Side-chain swaps in a nanobody modelled against a Sel1 repeat protein

The target is a Sel1 repeat family protein from Acinetobacter wanghuae.

Target sequence: MFSKEQDFALKSIEGEADQSFHNAQNFEFLCAKAPQLSIYTPSHIIKLNQTNSDQRNAMWHYLNAALKGHAQAQYKLGLSYLEGDLGADRNYRYAEQWLMKAKQQGYQPAANALAKAYSQLAL

Starting nanobody, numbered sequentially along its chain: EVQLVESGGGLVQTGGSLRLSCTASGSISRFRFMGWYRQVPGTQYELVAGITEFGSTYYEDSVKGRFTISRDNAKNTLYLQMNSLKPEDTGMYYCAGRGPGRIGLSWGQGTQVTVSS

The predicted pose of the binder on its target:
Amino acid sequence: MFSKEQDFALKSIEGEADQSFHNAQNFEFLCAKAPQLSIYTPSHIIKLNQTNSDQRNAMWHYLNAALKGHAQAQYKLGLSYLEGDLGADRNYRYAEQWLMKAKQQGYQPAANALAKAYSQLAL
Amino acid sequence: EVQLVESGGGLVQTGGSLRLSCTASGSISRFRFMGWYRQVPGTQYELVAGITEFGSTYYEDSVKGRFTISRDNAKNTLYLQMNSLKPEDTGMYYCAGRGPGRIGLSWGQGTQVTVSS
């Protein structure tokens, strides 16, 4: 049983992690809002740059949530390194480290992703 | 390559409802993001509603409270429930999804929604 001070601090960290996880997904939605008719205007260049910035912001917020122990954020970060998603270069070592953290918290999709990656990358 | 097929569009009176369905030829669980886009002829495509792999949702301001996006991974289907329809909701509606490691979207062929006064 945690002390009341430790319990309050843990709940505060969980709240910050949940907010960061939510913020990350909002930036993913911003990536998805790219205008479809901007090909013939300078605005398509601006929106391409904003899309790249939105991917980096999404990654930053997932990282912040993952560092605070958010299991789904740890999973998403690990998948991003595994697949080269959200602007990340593929890095199987980072992918394994983050997916393992999510797995150790009992997040089954992370365990599934690790098992699949080991079977596909073991040649 | 996953193909997306929309259905459920049609002609409806103002205040009516429609439910759009989008069925995938493969597993929709591979999509990190899915959404419904619409286009009124001569305008930009706009994201009407989106859903992440974690179930978080986005709605354009003009449809909040009227539209509900959902996905059913077991049926490989994305839905858009559209209530309290207005003439301004008229347009071609597209189901789209973004796979791993890609910025681009896989798009369906679209389904027409027409809301009459």

All structures and binding outcomes here are computed predictions, and none has been measured.

With G101D and R102P installed in CDR3, the binder is predicted to be far inferior to the starting design. The model finds no reliable pose for it. Originally, the backbone of G101 forms a hydrogen bond to target D85, which binder R102 only grazes. An aspartate would bring negative charge toward D85, and proline restricts the backbone, so either could disturb this loop. The starting design stays.

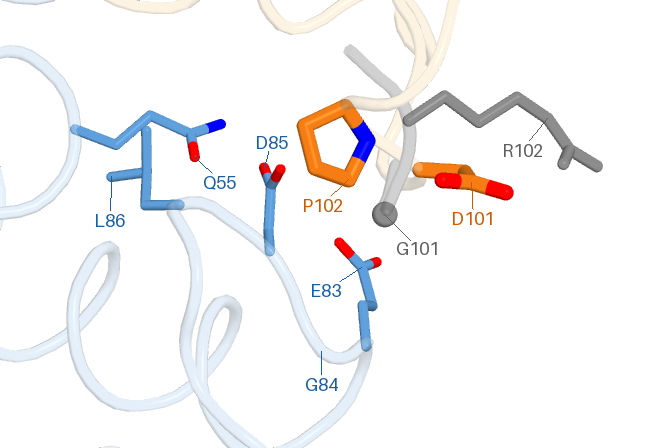
G101D and R102P overlaid on the earlier pose near target Q55, E83 and D85, with old side chains gray, new ones orange and target residues blue. These views use one predicted model apiece and draw its polar contacts as dashes; some don't hold up in repeat predictions, and the text doesn't count them.

Once F54Q and Y58H are made in CDR2, the predicted interaction is severely undermined. No dependable complex emerges, and both swaps are dropped. In the starting design, F54 lies against target F21, Q25, Q72, Y75 and K76, while Y58 rests on target F29 and K33 and hydrogen-bonds to the latter. Glutamine offers a polar amide in place of a broad nonpolar ring, and histidine has less reach than tyrosine. Either loss could matter.

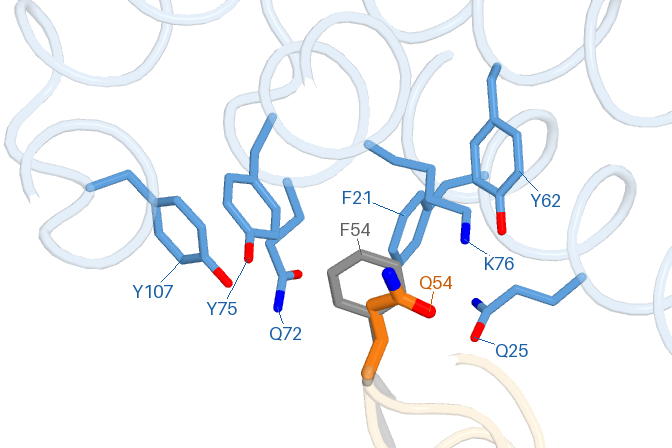
F54Q overlaid on the earlier pose among target F21, Q25, Q72, Y75 and K76.

Our calculations indicate that E53D and S56A, both in CDR2, disfavor complex formation. The shorter D53 keeps the salt bridge to target K76. Alanine, however, lacks the hydroxyl of S56, so the hydrogen bond to target Q25 goes, leaving A56 in faint contact with Q25 and F29. Binder F54 also loses its contact with Q25. A loosened hold on that glutamine is a plausible cause, though the swaps are not tested separately. Neither is kept.

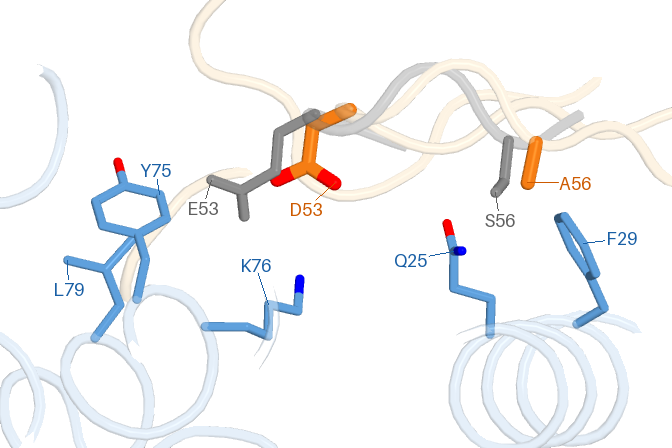
S56A and E53D beside target Q25, F29 and K76.

Per the model, S56T and Y58Q in CDR2 probably boost affinity for the target. Threonine retains a hydroxyl and, like serine, hydrogen-bonds to target Q25 and sits against it. Q58 keeps the contact with target F29 and the hydrogen bond to K33, and adds one to N26. An amide can both donate and accept hydrogen bonds, which may suit this polar spot.

Elsewhere, binder R102 gains a backbone hydrogen bond to target Q55 and binder I103 meets target T51, while binder L47 and F54 lose contact with target A32 and Q25, respectively. The benefit belongs to the pair, and both swaps enter the best design so far.

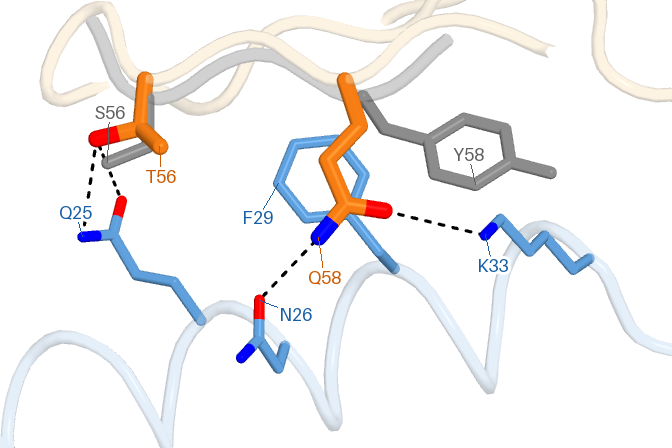
Y58Q and S56T with target Q25, N26, F29 and K33.

With F54K in CDR2 and L105I in CDR3, the binder is expected to prove far inferior to the best design so far. It has no trustworthy pose. L105 only skims target Q36, whereas F54 nestles among target F21, Q72, Y75 and K76. Lysine would remove the ring and put a positive charge near K76, making it the likelier culprit. The pair is discarded.

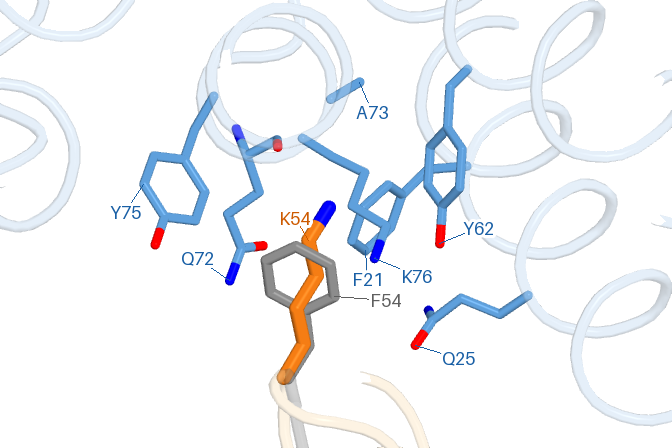
F54K overlaid on the earlier pose near target F21, Q72, Y75 and K76.

Once F33L in CDR1 and G99S in CDR3 are made, the modelled interaction is strengthened. L33 keeps the contacts of phenylalanine with target F29 and A32 and also reaches E28, so a branched aliphatic side chain appears to fit this helical surface well. S99, like the glycine, only brushes target D85, but neighboring P100 now settles against that residue. Binder E53 also comes near the like-charged target E28, apparently a bearable cost. Closer packing may explain the gain, without showing which swap is responsible. Both are carried forward.

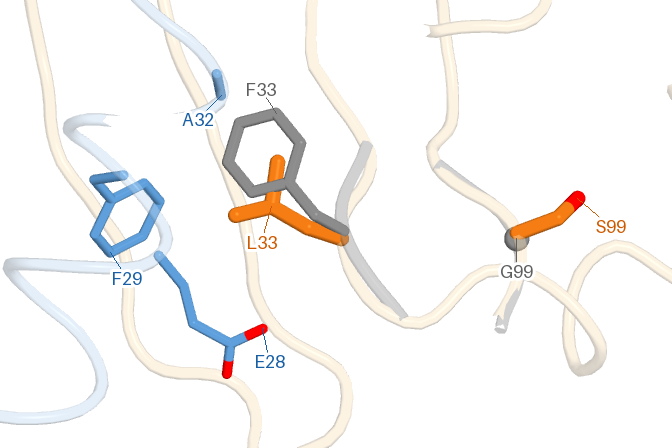
F33L and G99S with target E28, F29 and A32.

Our calculations indicate that T57I in CDR2 and S99E in CDR3 are roughly neutral toward complex formation. Position 57 has only glancing contact with target F29 as either residue. E99 makes no lasting contact, where serine brushed target D85, and binder E53 is no longer close to target E28. These side chains seem peripheral, and the best design so far stands.

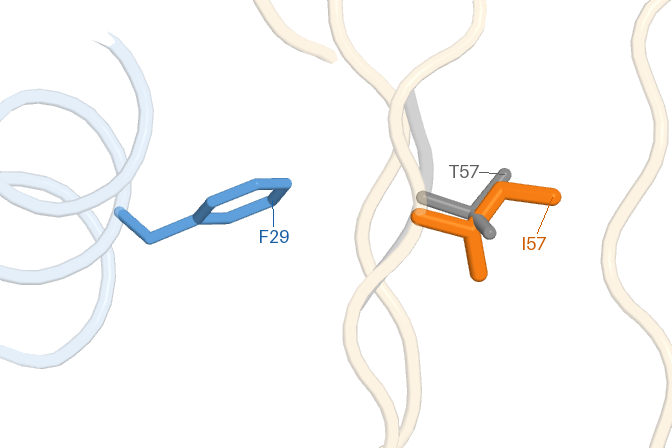
T57I beside target F29.

Per the model, T57I paired with I103L in CDR3 probably leaves affinity about the same. I57 again scarcely meets target F29. L103 keeps the contact of isoleucine with target T51 and extends to N52 and Q55, while binder E53 again parts from target E28. The wider contact brings no clear benefit, perhaps because these polar neighbors offer leucine little nonpolar surface. Neither swap is adopted.

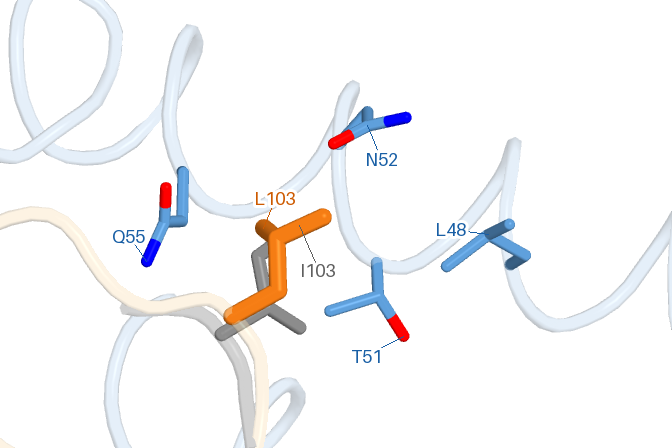
I103L with target T51, N52 and Q55.

With F54I in CDR2 and L105N in CDR3 installed, the binder is predicted to be inferior. I54 still lies against target F21 and Y75 but misses Q72 and K76, which phenylalanine reaches. N105 keeps a light touch on target Q36 and loses the one leucine had on A32. Binder T52 also fits less closely against target Q25. Like-charge approaches of binder R32 to target K76 and binder E53 to target E28 disappear, evidently without compensating. Isoleucine may simply cover too little of the site, and the pair is set aside.

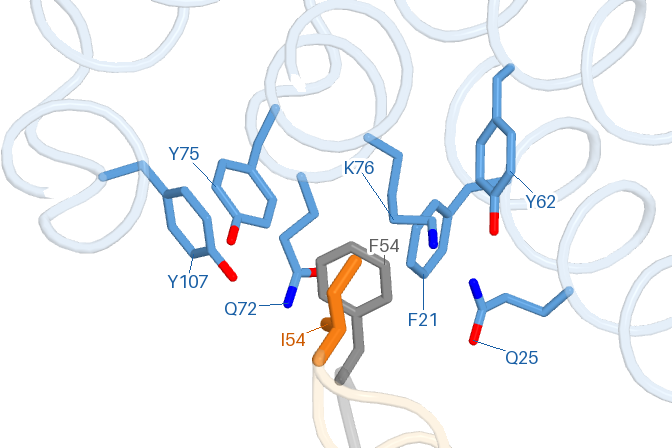
F54I among target F21, Q72, Y75 and K76.

Once M34T in CDR1 and I103L in CDR3 are made, the predicted interaction is essentially preserved. Position 34 makes no persistent contact with the target before or after. L103 now leans on target Q55, where isoleucine leaned on T51. Its varying partners suggest an accommodating surface with no strict shape requirement. The best design so far is unchanged.

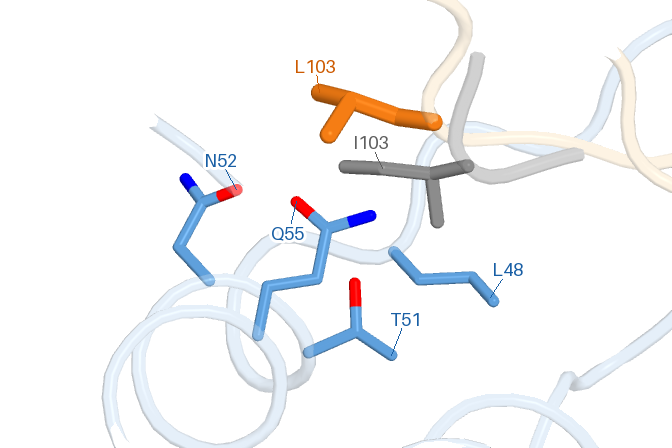
I103L near target T51, N52 and Q55.

Our calculations indicate that I103L and G104R in CDR3 have little effect on complex formation. L103 contacts target Q55 as well as T51. Glycine had no stable contact, and the long arginine merely grazes target Q36, L37 and H44, forming no salt bridge. Binder E53 is again clear of target E28. There seems to be room at position 104 but little reward for this way of filling it, and neither swap is kept.

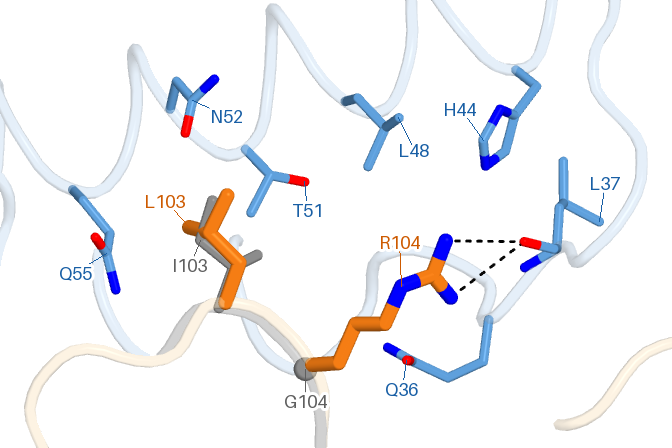
I103L and G104R with target Q36, L37, H44, T51 and Q55.

Per the model, F54M in CDR2 and G101L in CDR3 probably lower affinity sharply. No convincing pose remains. Methionine is nonpolar but lacks the flat, rigid face that F54 presents to target F21, Q72, Y75 and K76. Leucine adds bulk where the G101 backbone bonds to target D85, and may prevent that close approach. Either could explain the outcome, and both are dropped.

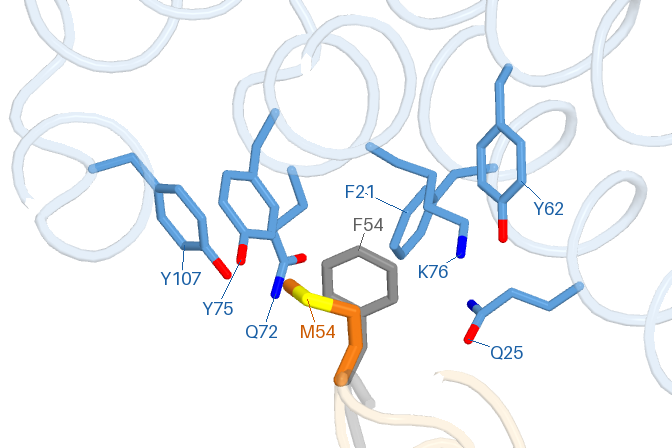
F54M overlaid on the earlier pose near target F21, Q72, Y75 and K76.

With G50K in CDR2 and R102M in CDR3, the binder is expected to prove far inferior. The model cannot place it with confidence. G50 lies just within reach of target F29, so a long, charged side chain could crowd the interface there. R102 bonds to target Q55 through its backbone, which methionine also has, so the contacts offer no clear reason for that swap to hurt. Neither is retained.

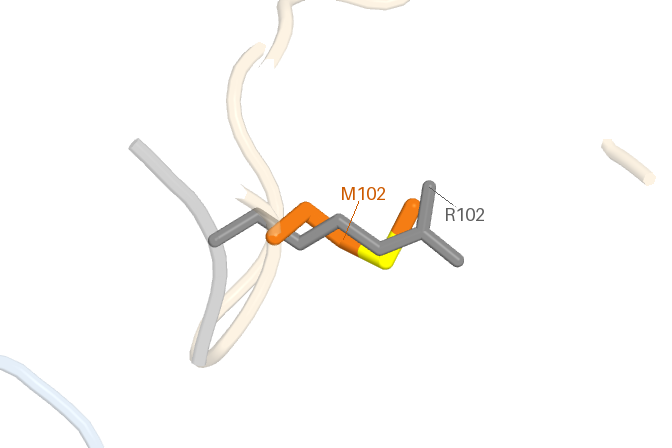
R102M overlaid on the earlier pose, with no target residue near enough to be drawn.

Once R32E in CDR1 and S99G in CDR3 are made, the computed interaction is badly undermined. No reliable pose is found. R32 forms a salt bridge with target E83, despite lying near target K76, and glutamate would turn that attraction into repulsion. S99 only brushes target D85, and earlier designs dock with glycine there, so the charge reversal is the more probable cause. The best design so far stands.

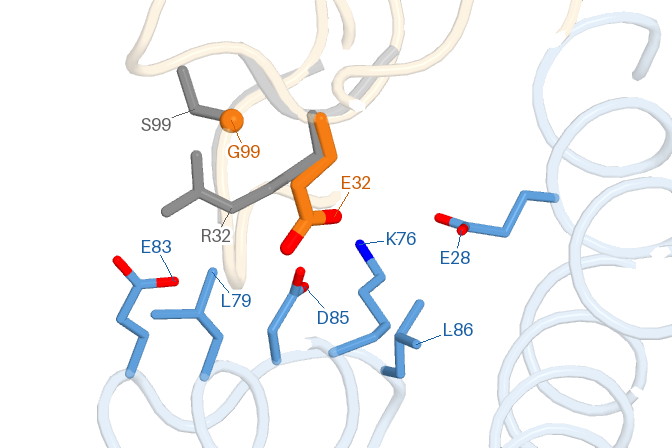
R32E and S99G overlaid on the earlier pose near target K76, E83 and D85.

Our calculations indicate that E53F and F54L in CDR2 strongly disfavor complex formation. The variant has no credible pose. E53 lies along target K76 and forms a salt bridge to it, which phenylalanine cannot do. Leucine at 54 offers less surface than the ring to target F21, Q72, Y75 and K76. Removing the negative charge near target E28 apparently cannot offset these changes, and the pair is discarded.

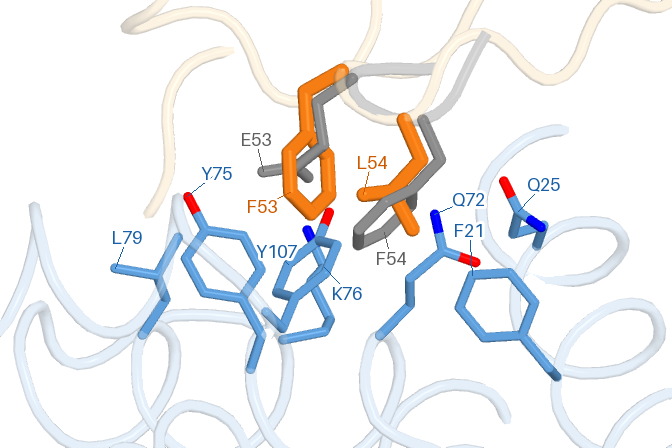
F54L and E53F overlaid on the earlier pose near target F21, Q72, Y75 and K76.

Per the model, F54S in CDR2 and P100K in CDR3 probably cause a large fall in affinity. Again the pose is unresolved. Serine would leave the site around target F21 and Y75 largely empty. P100 rests against target E83 and D85, and although lysine complements their charge, it gives up the compact ring that may shape the loop. The effects cannot be separated, and neither swap is kept.

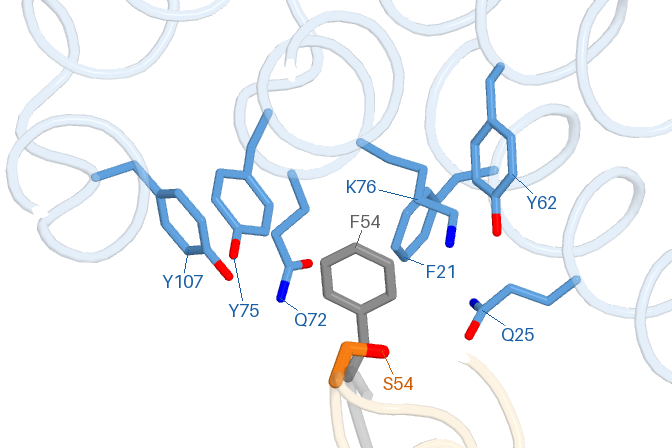
F54S overlaid on the earlier pose among target F21, Q72, Y75 and K76.

The best design overall carries F33L, S56T, Y58Q and G99S. It is predicted to bind far better than the starting nanobody, with a confidently modelled interface.

Final sequence: EVQLVESGGGLVQTGGSLRLSCTASGSISRFRLMGWYRQVPGTQYELVAGITEFGTTQYEDSVKGRFTISRDNAKNTLYLQMNSLKPEDTGMYYCAGRSPGRIGLSWGQGTQVTVSS

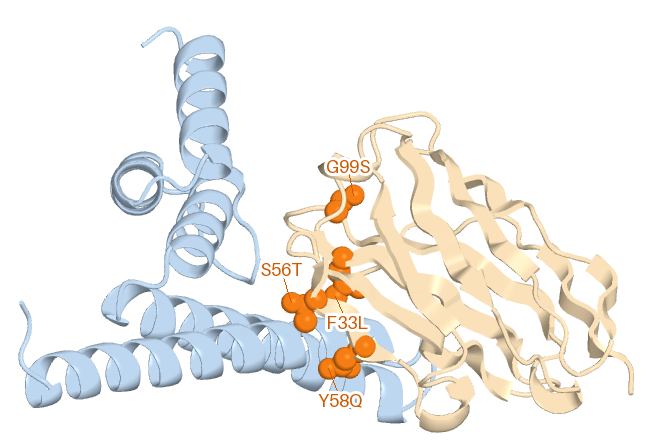
The whole final complex, with the target pale blue, the binder pale orange and side chains that differ from the start as orange spheres.

Against this target, the predictions favor phenylalanine at binder position 54, facing target F21, Q72, Y75 and K76. Every replacement tried fares worse, although always alongside another swap. Along the target helix from Q25 to K33, they favor a mixture of nonpolar fit and hydrogen bonding: leucine at binder 33 against F29 and A32, threonines at 52 and 56 for Q25, and glutamine at 58 for N26 and K33. The binder's framework contributes too, with Y37 bonding to the backbone of target A32, and L47 and W107 resting on target K33 and Q36.

The favored charges pair binder R32 with target E83, binder E53 with target K76, and binder R98 with target E28 and D85. In CDR3, compact P100 and G101 hold the loop against target D85, while R102 and I103 reach target Q55 and T51. Binder positions 34, 57, 99, 103 and 104 appear tolerant of the swaps tried. As far as paired swaps can show, the predictions argue against losing the ring at 54 or the hydroxyl at 56, reversing the charge at 32, removing it at 53, replacing P100, or adding bulk at G50 and G101.